The target is the crossover junction endodeoxyribonuclease RusA from Piscirickettsiaceae, a member of an enzyme family that resolves Holliday junctions in DNA. The site lies mainly along a helical face, which mixes basic side chains, a small nonpolar patch and several glutamines, and it extends onto neighbouring strands.

Target sequence: MSREYRLTIGWPPTANTYYRRAGTVIYLSAKGRLFKKQVAQQLKALNLHGEGLKCRLSVTIGLYPPNRRAFDIDNRVKPVLDALQDGGLIVDDGQIDRLTVERFEKDPNKAGYCHVWLREAG

The starting design is a 67-residue minibinder: GERIIKQGNAIVVLEKDEIDPVYFAFLIVDGIVIGYILSKKEAEDFLERYEKTGNPVKELLEIVRER

Every structure and binding effect described here is inferred by computation, not observed by experiment.

At the start, the binder's E15 pairs with target K37, while a loop carrying D17, I19 and D20 meets target R20, Y27 and R33. F24 and F26, on the binder's third strand, together cover target A30, R33, L34, K37, Q38 and Q41. The backbone of binder G31 hydrogen-bonds to target Q42, and the fourth strand contributes V33 and I37. Each candidate is built from the best design so far, called the working design, and is compared with it.

The first candidate is D20Q/F26Y. Binder D20 forms salt bridges from the loop to target R20 and R33, and F26 rests against target L34, K37, Q38 and Q41. The pair is predicted to impair binding severely, and the starting design stays. The candidate cannot be placed reliably on the target, so its contacts are unknown. Glutamine removes a charge beside the arginines, and tyrosine adds a hydroxyl that may be hard to accommodate, but either substitution or both could be responsible.

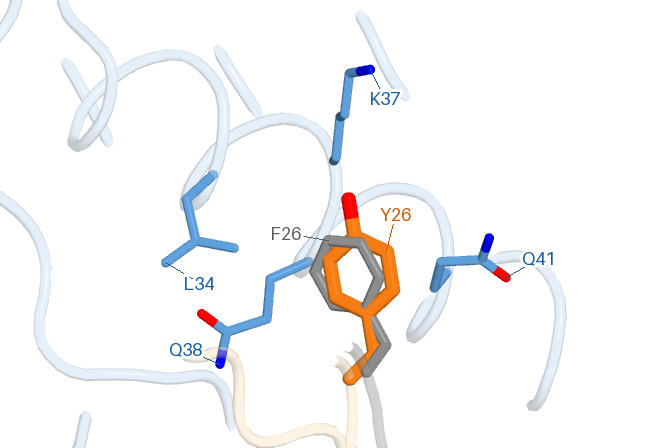
F26Y beside target L34, K37, Q38 and Q41, with the old side chain in gray, the new one in orange and the target's residues in blue. Dashes in these pictures mark polar contacts in a single prediction; the text follows the consensus of the predictions, so the two can differ.

E15I changes a second-strand glutamate that both lies against target K37 and forms a salt bridge with it. This candidate ranks far lower and is dropped. The binder adopts a different pose, in which I15 only grazes target Q41. Isoleucine offers nonpolar surface but cannot pair with a lysine's charge, which suggests that the salt bridge helps hold the original arrangement.

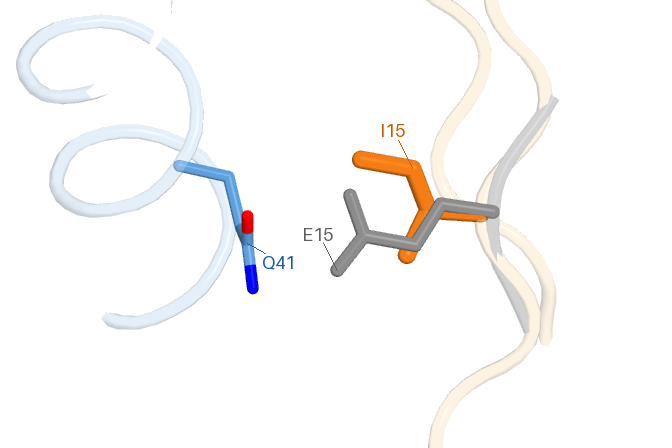
E15I near target Q41, with the old binder laid onto the new pose.

On the binder's fourth strand, I34Q replaces an isoleucine that makes only marginal contact with target Q38. Predicted binding is improved, and Q34 enters the working design. The glutamine's contact with Q38 is just as slight, so the contacts do not explain the gain. A polar side chain may simply suit this position at the margin of the interface.

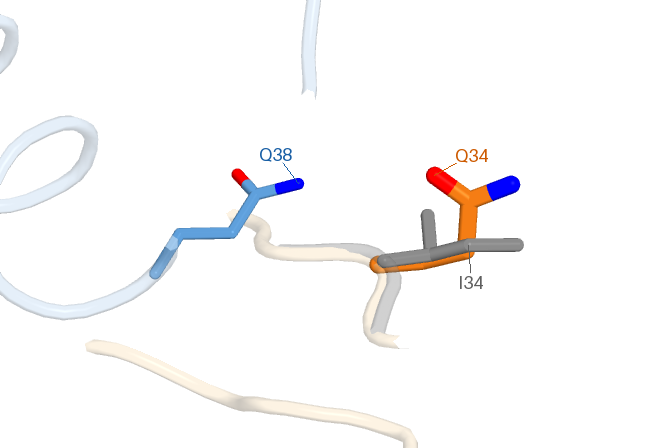
I34Q on the binder, shown with target Q38.

V29E puts an acid on the third strand, in place of a valine with no persistent target contact. Predicted binding is essentially unchanged, and the working design keeps V29. The glutamate finds no steady partner either, so its charge is probably too remote from the target's basic residues to matter.

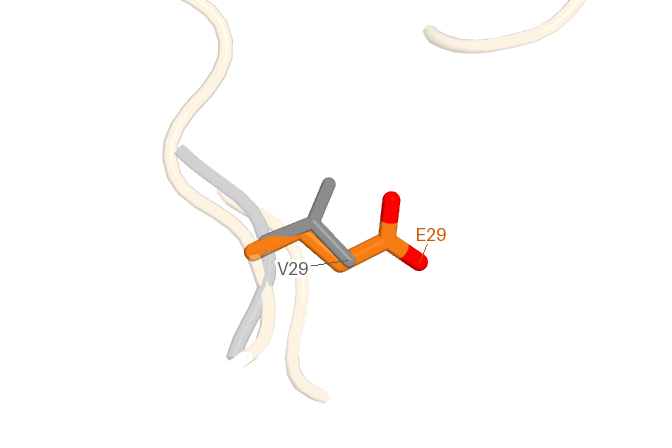
V29E, with no target residue close enough to be drawn.

V33T/I37F alters the fourth strand in two places. Binder V33 sits against target Q38, Q41 and Q42 and makes backbone hydrogen bonds to Q38 and Q42, while I37 covers target A30, K31 and L34. The candidate is a poorer predicted binder and is set aside. T33 retains the backbone bonds and adds a hydrogen bond to Q42 but loses contact with Q41, and F37 meets the same residues as the isoleucine. The new bond may not repay the lost packing, or the rigid ring may fit less well; the two effects cannot be separated.

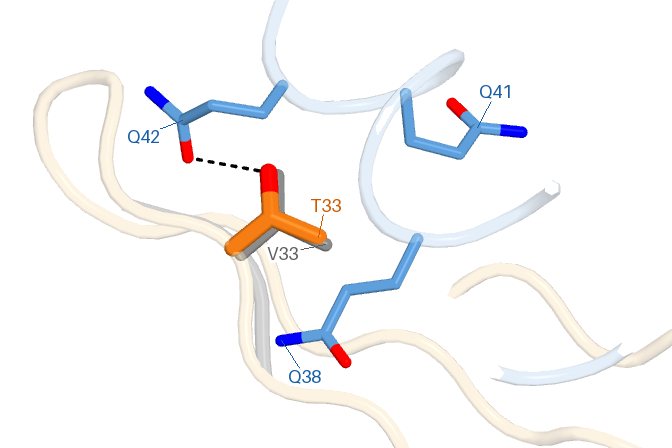
V33T alongside target Q38, Q41 and Q42.

In the binder's loop, D17N turns an aspartate that is salt-bridged to target R33 into its neutral amide. Predicted binding is greatly reduced, so D17 remains. No dependable bound arrangement emerges for this candidate. Because asparagine has nearly the size and shape of aspartate, the missing negative charge is the likeliest cause.

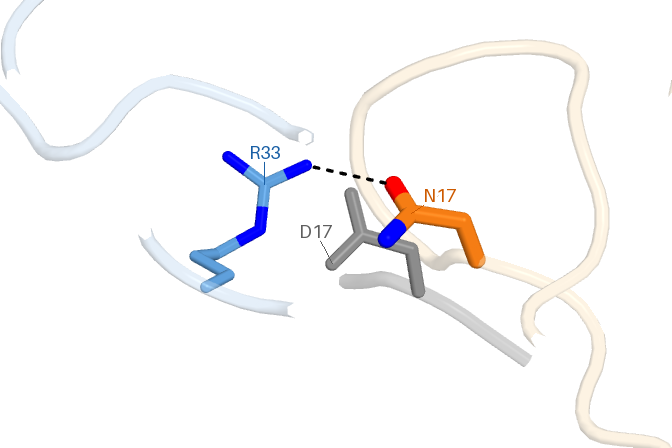
D17N, shown with target R33.

G35Y introduces an aromatic side chain on the fourth strand, where glycine only brushes target L34 and Q38. The candidate is far inferior by the score and is not kept. Y35 lies against target G10, L34 and Q38 and hydrogen-bonds to the backbone of W11. Elsewhere, however, binder V33 loses its backbone bond to target Q38, and I37 loses contact with A30 and K31. The ring appears to make its own contacts at the cost of prying the strand away from the helix.

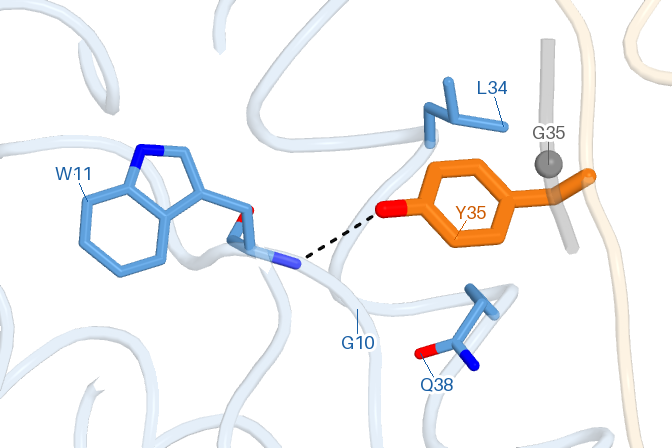
G35Y among target G10, W11, L34 and Q38.

I5M/G35A combines a first-strand substitution, where I5 has no steady contact with the target, with another replacement of the glycine that skims target L34 and Q38. This candidate ranks higher, and both substitutions join Q34 in the working design. M5 also lacks a steady contact, whereas A35 now fits against L34 and Q38. A methyl group plausibly fills a space too small for tyrosine. That makes alanine the likelier contributor, although neither substitution is tested alone and M5 could act through the binder's fold.

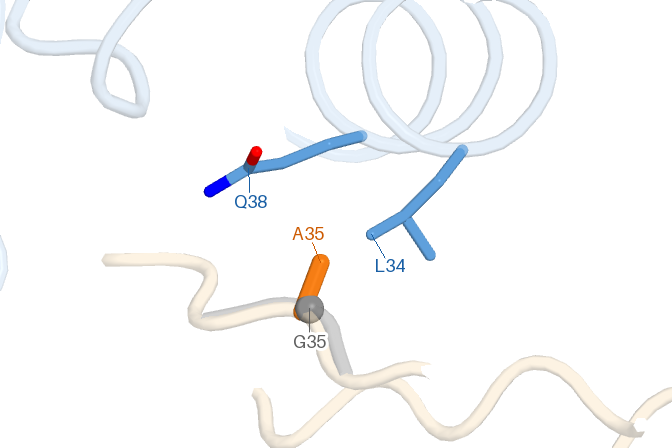
G35A next to target L34 and Q38.

At the binder's C-terminus, R67Q neutralizes an arginine that has no lasting contact with the target. The candidate ranks about level with the working design, which retains R67. Q67 is likewise unengaged, so this terminal charge seems to have little bearing on the interface.

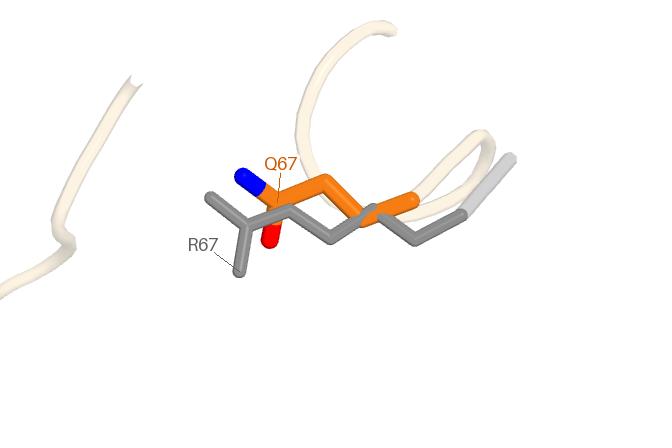
R67Q, with no target residue near enough to appear.

I28Q replaces a third-strand isoleucine in light contact with target Q41 and A45. Predicted binding is about the same, and the substitution is not carried forward. Q28 keeps only a faint contact with A45. The position is probably too peripheral for either side chain to contribute much.

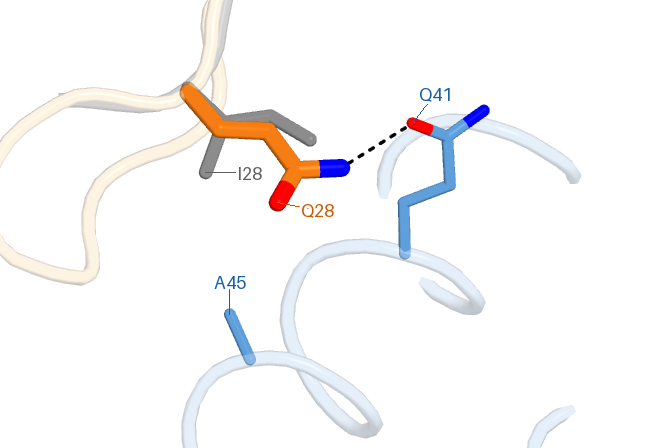
I28Q near target Q41 and A45.

I37M exchanges the branched fourth-strand side chain lying over target A30, K31 and L34 for a longer, unbranched one. The substitution is predicted to improve binding and becomes part of the working design. M37 meets those same residues, while binder F24 loses its contact with target A30 and V33 loses its packing against Q38, though not its backbone bond. The contacts alone therefore do not account for the gain. Flexible methionine may conform more comfortably to this patch while keeping it covered with nonpolar atoms.

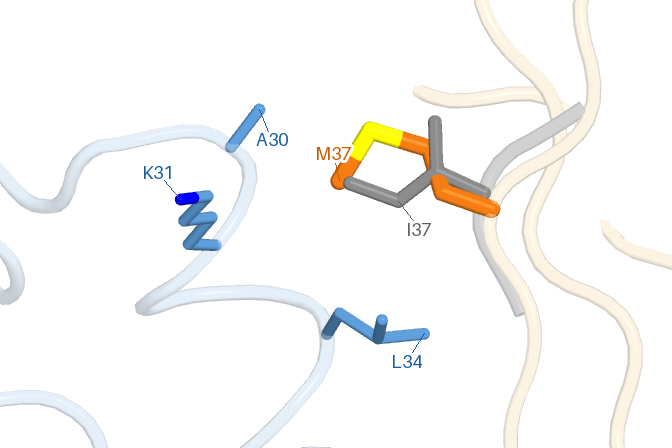
I37M with target A30, K31 and L34.

E15D/D17E shortens one binder acid and lengthens another. E15 runs alongside target K37 and pairs with its charge, and D17 pairs with target R33. The result is a much poorer predicted binder, and both original acids stay. Both salt bridges survive: D15 still reaches K37 but no longer packs against it, while E17 gains packing against R33. Charge alone is apparently insufficient, and side-chain reach may matter at one or both positions.

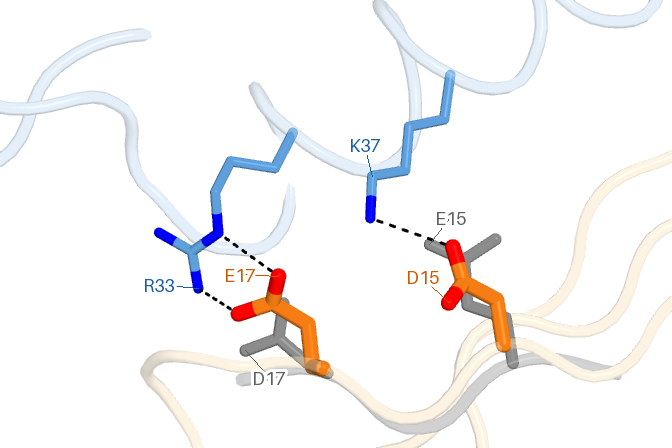
E15D and D17E, shown with target K37 and R33.

E15M/I32L replaces that same partner of target K37, together with a fourth-strand isoleucine that just reaches target Q42. Predicted binding is sharply reduced, and neither substitution is adopted. The modelled placement is too uncertain to yield contacts. An effect of L32 cannot be excluded, but the result agrees with E15I in suggesting that a nonpolar side chain cannot stand in for this glutamate.

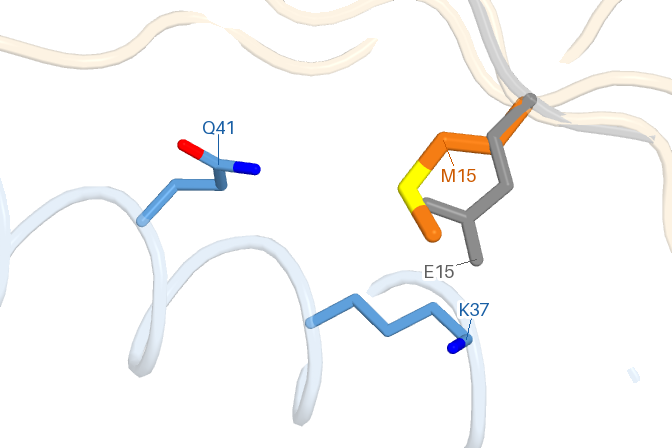
E15M near target K37 and Q41, with the variant laid onto the earlier design's pose.

Y36F removes the hydroxyl from a fourth-strand tyrosine that has a glancing contact with target L34. The candidate is comparable by the score, so Y36 stays. Phenylalanine touches L34 just as lightly, which implies that the hydroxyl does little for the interface.

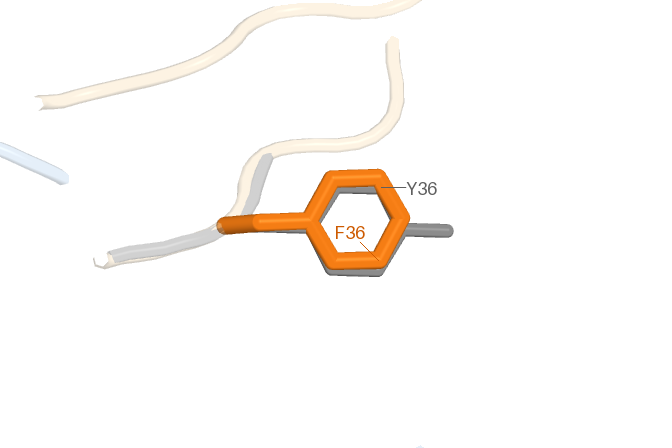
Y36F, with no target residue within drawing distance.

I19Q/D20E changes adjacent residues in the binder's loop. In the working design, I19 leans on target R33, and D20 forms salt bridges with target R20 and R33. The candidate ranks lower and is discarded. Q19 stays against R33 and adds a hydrogen bond to it, while E20 pairs with R33 alone. Losing the bridge to R20 is a plausible cause, though the more polar residue at position 19 may also contribute.

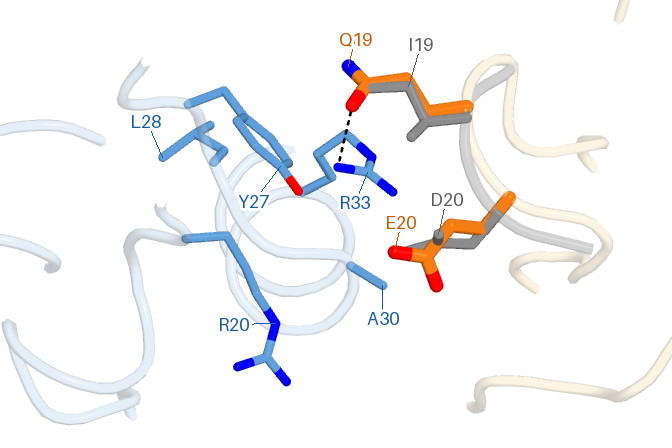
I19Q and D20E amid target R20, Y27, L28, A30 and R33.

M37D places a short acid where the binder's methionine spans target A30, K31 and L34. It is predicted to impair binding, and M37 is retained. D37 touches only L34 and forms no salt bridge with K31. Aspartate seems too short and too polar to cover this patch, despite the nearby lysine.

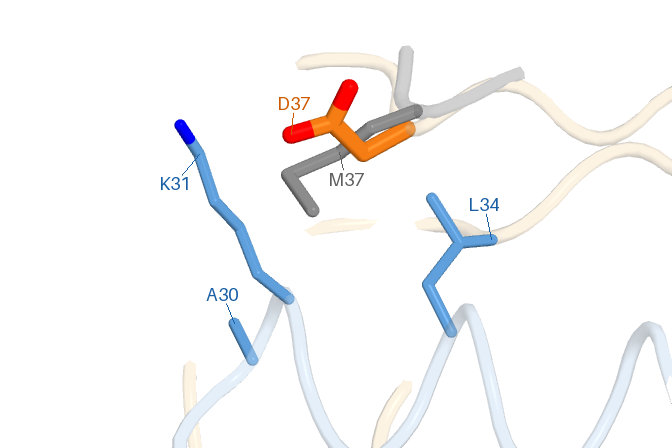
M37D beside target A30, K31 and L34.

The best design overall carries I5M/I34Q/G35A/I37M. It ranks far higher than the starting design, and its interface is predicted with confidence.

Final sequence: GERIMKQGNAIVVLEKDEIDPVYFAFLIVDGIVQAYMLSKKEAEDFLERYEKTGNPVKELLEIVRER

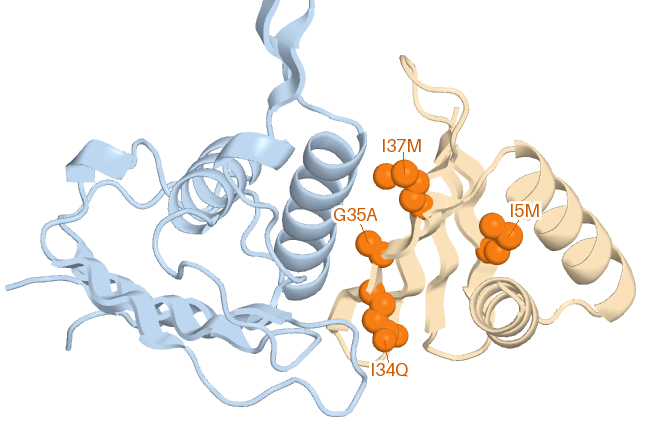
The whole final complex, with the target in pale blue, the binder in pale orange and the side chains changed by I5M/I34Q/G35A/I37M as orange spheres.

The predictions favor a binder that meets this target's basic residues with acids of the original lengths: E15 for target K37, D17 for R33, and D20 for both R20 and R33. Single substitutions support the need for acids at binder positions 15 and 17, whereas the evidence on position 20 and on length comes from paired changes. Binder F24 and F26 provide aromatic cover around target L34 and K37, and the backbones of G31 and V33 engage target Q42, with V33 also bonding to Q38. These contacts persist in the final design, although none of those binder residues is varied alone.

Along the binder's fourth strand, the predictions prefer glutamine to isoleucine at 34, a small side chain at 35 (alanine, tested together with M5), and flexible, nonpolar methionine at 37. The substitutions tried at binder positions 28, 29, 36 and 67 make little difference. What the predictions disfavor is neutralizing or resizing the interface acids, putting a short charged residue at 37, or adding so much bulk at 35 that neighbouring residues lose contacts with the target helix.